# Stepwise changes to a minibinder against a DUF2493 domain-containing protein

The target was a bacterial DUF2493 domain-containing protein.

Target sequence: MPARVIVAGSRSFNDGAHLAWSLDRLLARLDQETIILSGGARGADTLGERYAVDRGLSLMREPADWDRYGRAAGMIRNQHMSFLASHLVAFWDGTSPGTRAMIEIARNDRLQVRVVPT

Starting minibinder: DEARRLVARMRRVERELLALAPKNPGEVAPFLIYFFGPGVLPDAKPAPPPDDDDDDADSLDGWSPIGREAFRLFRERRRADHRYVRVLAAQ

Every structure described here, and every gain, loss or lack of effect, was computed rather than measured.

## Step 1: P30->L and A47->Y

In the starting design, the first reference, binder P30 lay against target Y69 and A72, while A47 touched target R71 and shared a backbone hydrogen bond with it. Replacing both left the modelled interaction much weaker, with no reliable pose. Either larger side chain may have crowded the interface.

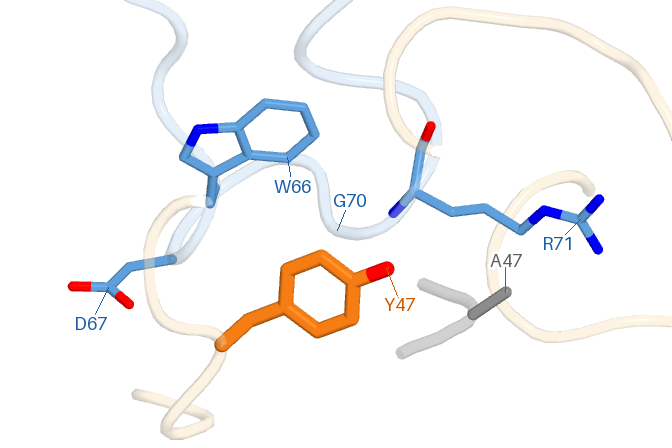
A47->Y overlaid on the earlier pose near target W66, D67, G70 and R71, with the old side chain gray, the new one orange and target residues blue. Only one of the repeated predictions is pictured each time, with dashes for its possible hydrogen bonds; the discussion ignores those that don't recur across predictions.

## Step 2: P22->E

Binder P22, in the first helix, had no lasting contact with the target. Glutamate left the modelled interaction essentially unchanged, and the reference stood. The new residue also stayed clear of the target, which probably explains the tolerance.

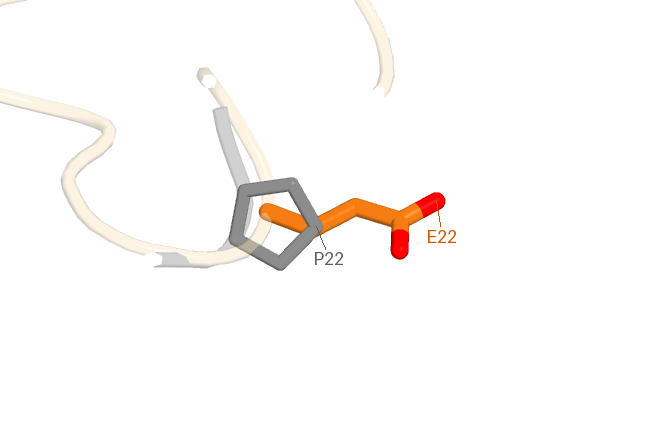
P22->E, with no target residue near enough to show.

## Step 3: P30->W and P50->Y

Binder P30 rested on target Y69 and A72, and loop residue P50 on target W66 and R71. With aromatics at both positions, the modelled interaction weakened sharply and no dependable pose emerged. Compact, rigid prolines may suit these surfaces, although neither change was tested alone.

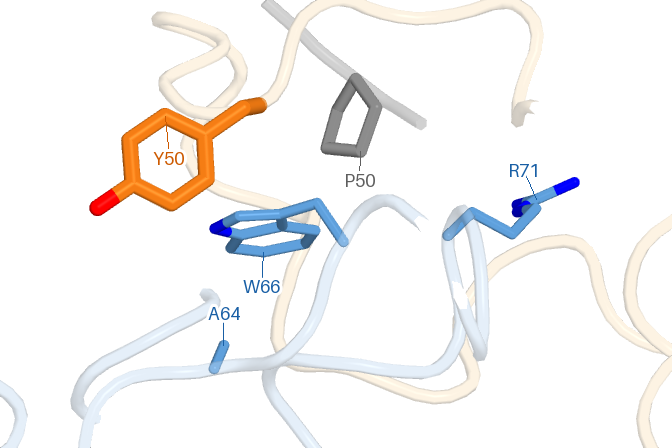
P50->Y overlaid on the earlier pose near target A64, W66 and R71.

## Step 4: F31->R and F74->I

These binder phenylalanines, from the second and third helices, both met target I76; F31 also touched target A72, and F74 target Q79. The changes greatly weakened the modelled interaction, leaving the pose uncertain. Adding a charge and removing both rings plausibly disrupted a shared hydrophobic patch.

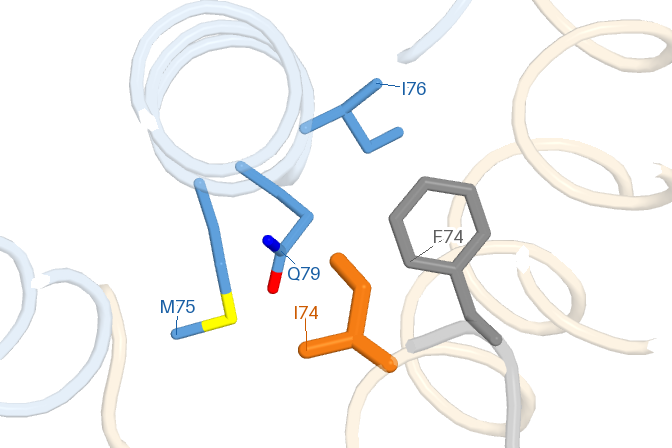
F74->I beside target M75, I76 and Q79.

## Step 5: H82->R

Binder H82, in the third helix, leaned on target F83. Arginine strengthened the modelled interaction, and this design became the reference. R82 kept the packing and added a hydrogen bond to the backbone of F83. A flexible chain may have fitted here more easily than a ring.

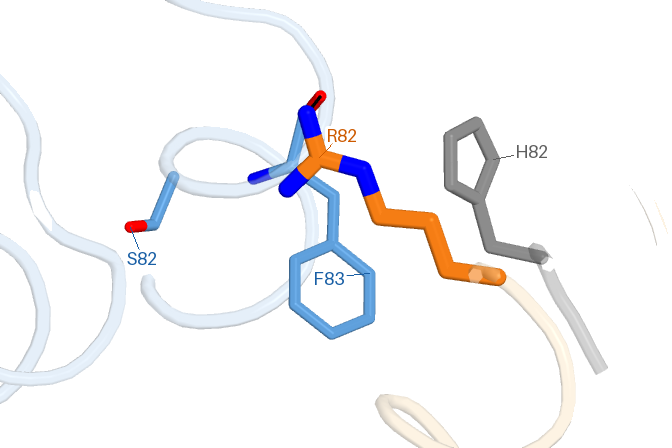
H82->R beside target S82 and F83.

## Step 6: D54->Q and R82->Y

The backbone of binder D54 hydrogen-bonded to target R11, while R82 packed and bonded at target F83. The modelled interaction became weaker, so neither change was kept. Q54 preserved the backbone bond, but Y82 only grazed F83, making the bulky tyrosine the likelier, though unproven, cause.

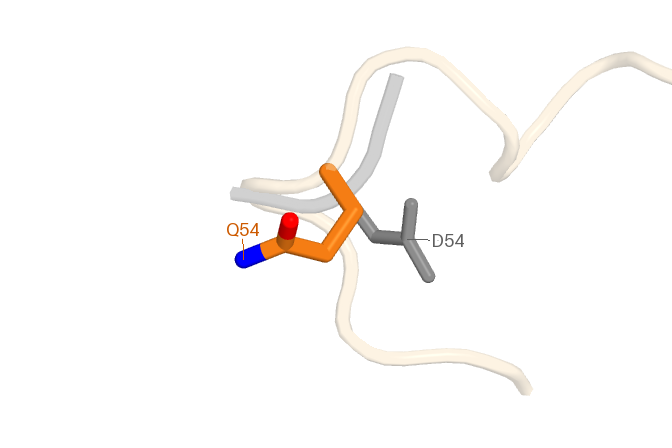
D54->Q, with no target residue within drawing range.

## Step 7: D55->N and S59->E

In the binder's loop, D55 hydrogen-bonded to the backbones of target R11 and G98, and S59 touched target P97. A far weaker modelled interaction followed. N55 merely brushed target R11 and R77, and E59 target M75. Binder D58 also lost its salt bridges to both arginines, suggesting that the pair had dislodged the loop.

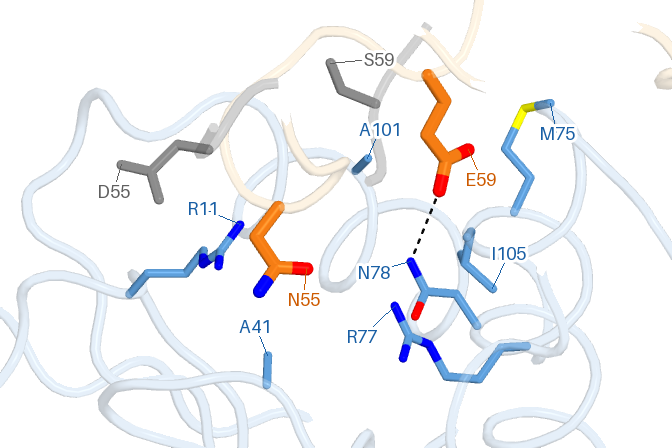
D55->N and S59->E among target residues including R11, M75 and R77.

## Step 8: Y34->F and D81->E

Binder Y34, in the second helix, packed against target Y69 and I76, whereas D81, in the third, made no persistent contact. Together the changes gave a stronger modelled interaction and a new reference.

F34 kept both contacts without the hydroxyl, and the longer E81 reached target F83. Binder I33 gained target R68 and binder R78 gained target Q79, although R79 lost its salt bridge to target D109. Better packing may have outweighed that loss, but neither change could be credited separately.

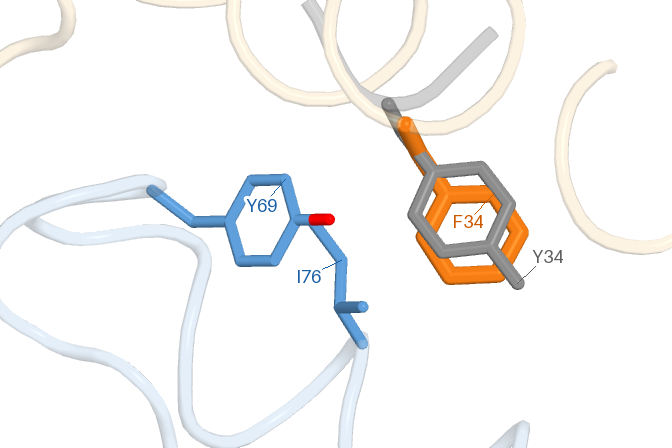
Y34->F beside target Y69 and I76.

## Step 9: D52->P and V85->Q

Binder loop residue D52 bonded to target R11 through its backbone, and V85 had no regular target partner. The modelled interaction held about level, and the reference was retained. P52 kept the bond and added packing on target W66, but lost contacts at binder I33 and R78 may have offset this. Q85 found no partner.

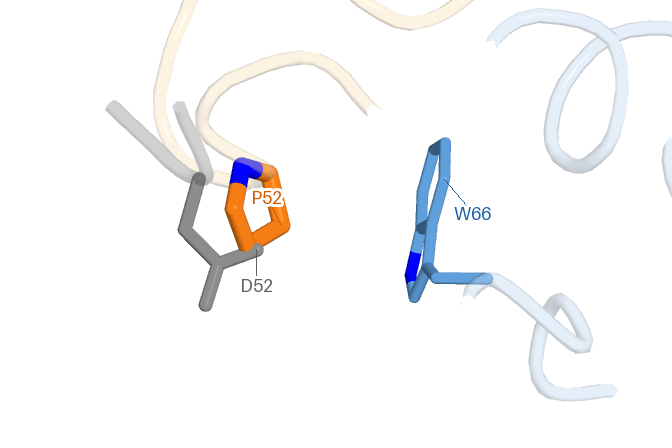
D52->P beside target W66.

## Step 10: D52->P and R75->A

The change at binder D52, with its backbone bond to target R11, was next paired with one at R75, which only skimmed target Q79 and I105. The modelled interaction grew stronger, and both changes entered the reference.

P52 again met target W66, A75 scarcely touched Q79, and binder F71 gained contact with Q79. Comparison with step 9 suggests that trimming the arginine helped its neighbours settle, although V85->Q could have masked a benefit from proline there.

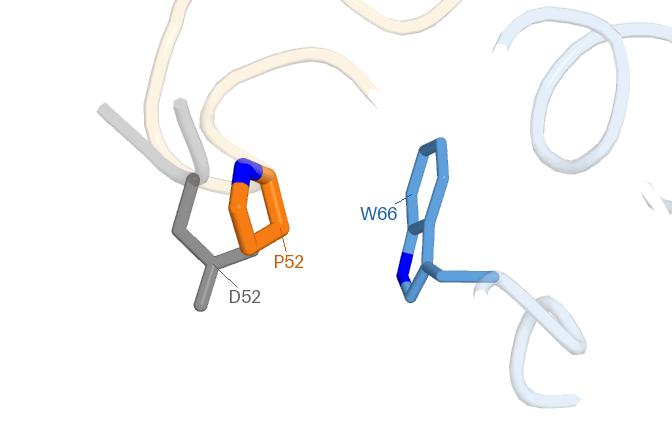
D52->P with target W66.

## Step 11: D58->S

Binder loop residue D58 formed salt bridges with target R11 and R77. Serine alone made the modelled interaction much weaker, and the binder could no longer be placed reliably. Its side chain was probably too short to maintain a polar link to this site.

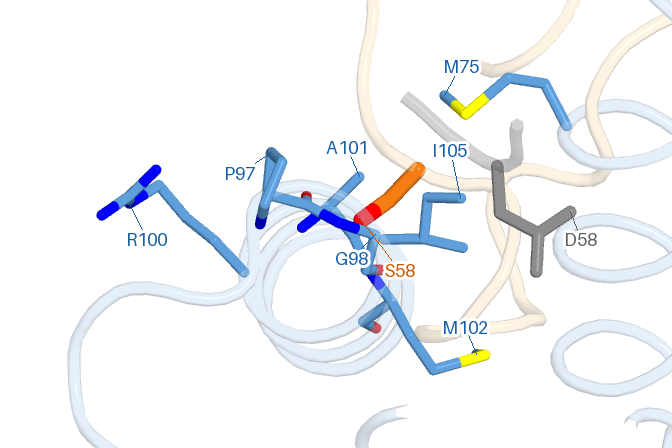
D58->S overlaid on the earlier pose near target residues including M75, P97, G98 and R100.

## Step 12: W63->L

Binder W63, in the loop, covered target R71 and A72. Leucine made little difference to the modelled interaction and was not adopted. L63 packed on target M75 instead. Binder E27 lost its salt bridge to R71, while D54 and A57 gained backbone bonds to target R11 and R71 respectively, so the loop apparently compensated.

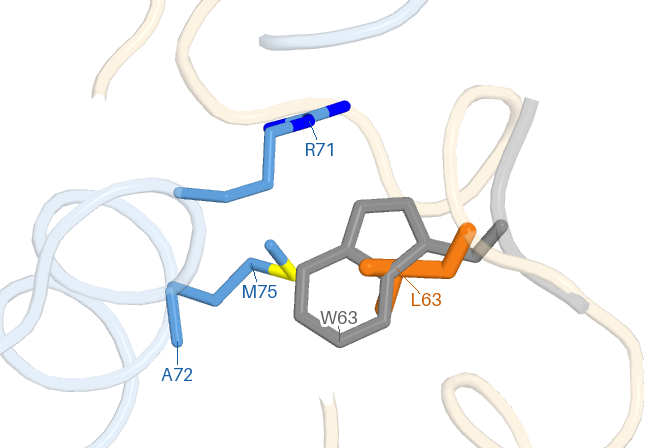
W63->L beside target R71, A72 and M75.

## Step 13: A47->F

Binder A47 held target R71 through packing and a backbone hydrogen bond. With phenylalanine the modelled interaction was much the same, as was either contact, and the reference stayed. The backbone evidently mattered more than side-chain size, hinting that P30->L had been the costlier change in step 1.

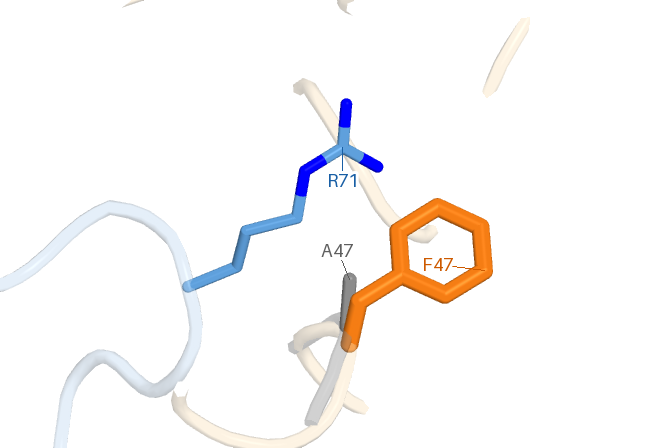
A47->F beside target R71.

## Step 14: L60->T and F74->R

Binder L60 lay on target M75, and F74 on target I76 and Q79. The pair weakened the modelled interaction severely. T60 still touched M75, and R74 met I76 and hydrogen-bonded to Q79, but binder F34 lost target Y69 and I76, and I33 lost target R68. As in step 4, removing the F74 ring may have unsettled the hydrophobic cluster, though a contribution from T60 remained possible.

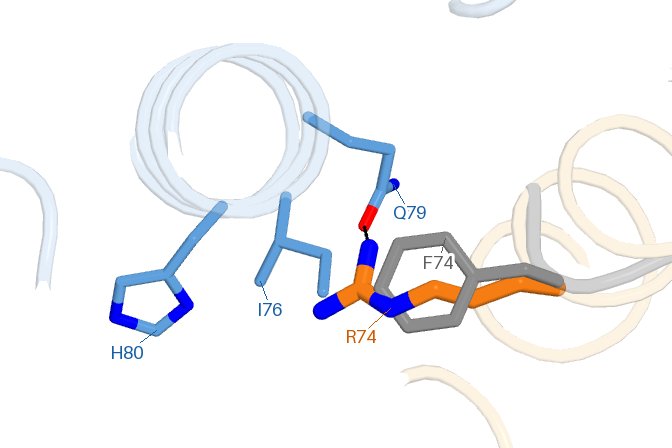
F74->R beside target I76, Q79 and H80.

## Step 15: R82->P

Binder R82 now packed on target F83 and hydrogen-bonded to the backbones of target F83, A85 and D109. Proline produced a weaker modelled interaction and was discarded. The packing survived without the bonds. Proline lacks the backbone NH that helices rely on, so local distortion was a plausible cause.

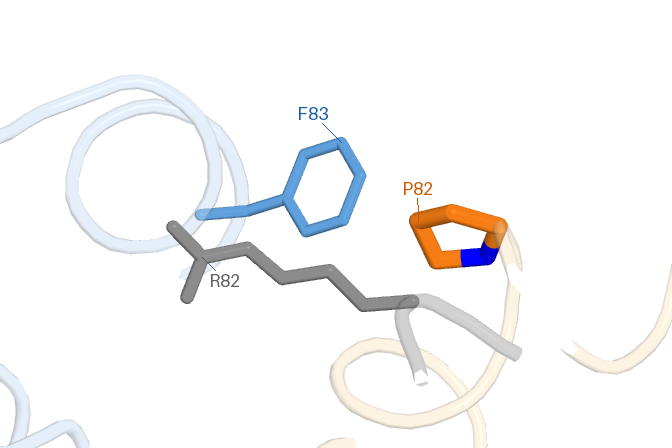
R82->P beside target F83, with the old binder overlaid on the new pose.

## Step 16: P49->A and R82->S

Binder loop residue P49 rested on target W66 and G70, and R82 made its packing and backbone bonds around target F83. Shrinking both had no clear effect on the modelled interaction, and the reference remained. A49 kept both contacts, while S82 kept only the packing, suggesting that the arginine's hydrogen bonds were dispensable.

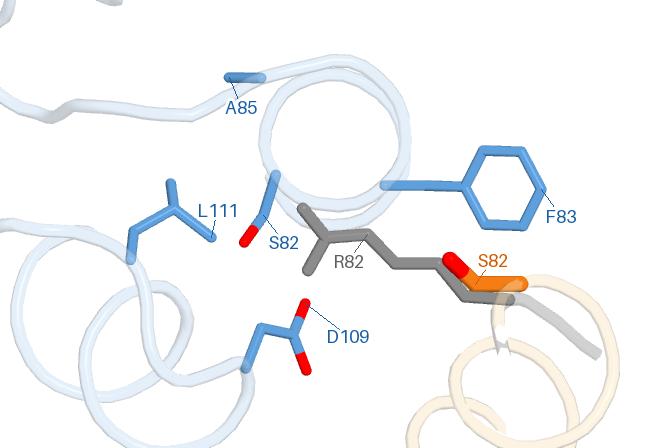
R82->S near target S82, F83, A85, D109 and L111.

## Step 17: D56->Y and R82->A

Binder loop residue D56 had only marginal contact with target P97, while R82 packed and bonded around target F83. The modelled interaction was neither stronger nor weaker, so the pair was set aside. Y56 packed on P97 and A82 on F83. A small residue again seemed adequate at position 82, unless the tyrosine concealed a loss.

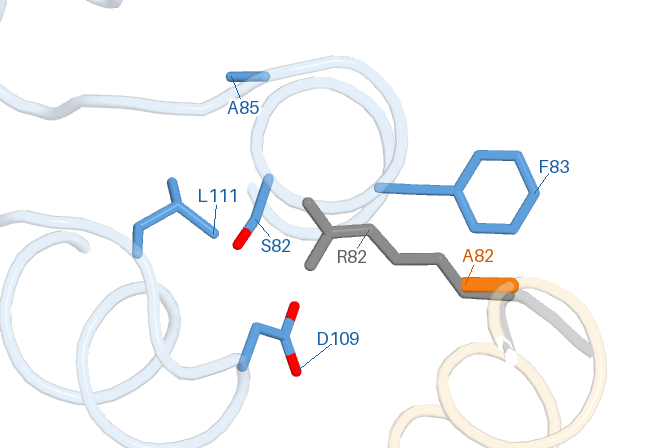
R82->A near target S82, F83, A85, D109 and L111.

## Step 18: D58->N

Binder D58 bridged target R11 and R77. Asparagine left the modelled interaction about as strong and did not displace the reference. N58 exchanged the salt bridges for a hydrogen bond to R77. Set against serine, this suggested that aspartate's size and hydrogen-bonding reach mattered more than its charge.

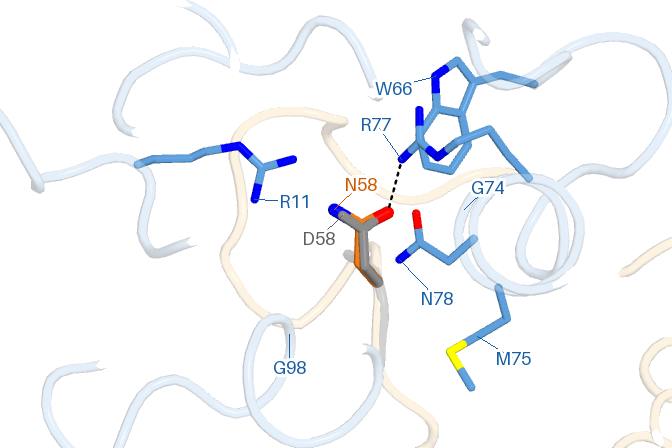
D58->N among target residues including R11, W66 and R77.

## The final design and the target's preferences

The best design was the reference from step 10, carrying Y34->F, D52->P, R75->A, D81->E and H82->R. Its modelled interaction was far stronger than that of the start, and its interface was predicted with confidence.

Final minibinder: DEARRLVARMRRVERELLALAPKNPGEVAPFLIFFFGPGVLPDAKPAPPPDPDDDDADSLDGWSPIGREAFRLFAERRRAERRYVRVLAAQ

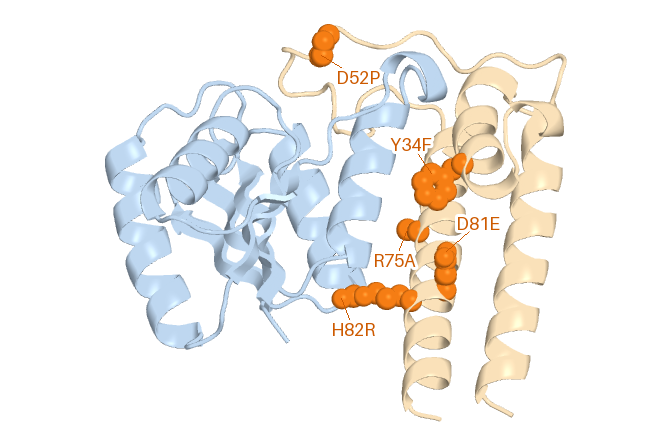
The final complex, with the target pale blue, the binder pale orange and side chains differing from the start as orange spheres.

The predictions favored a hydrophobic core over target Y69, A72 and I76, with compact P30 and aromatic rings at binder positions 31, 34 and 74. In the loop, they favored P50 and P52 against target W66, D55 bonding to the target backbone with small S59 nearby, and aspartate or asparagine at position 58 to reach target R77. Beside target F83, the preferred design had E81 and R82, although serine and alanine were tolerated at 82 in paired changes. Binder positions 22, 47, 49 and 63 also accepted the substitutions tried.

The clearest changes to avoid were serine at binder position 58 and proline at 82. On the less direct evidence of paired changes, the predictions also disfavored bulk at positions 30 and 50, tyrosine at 82, loss of the rings at 31 and 74, and replacing D55 and S59 together.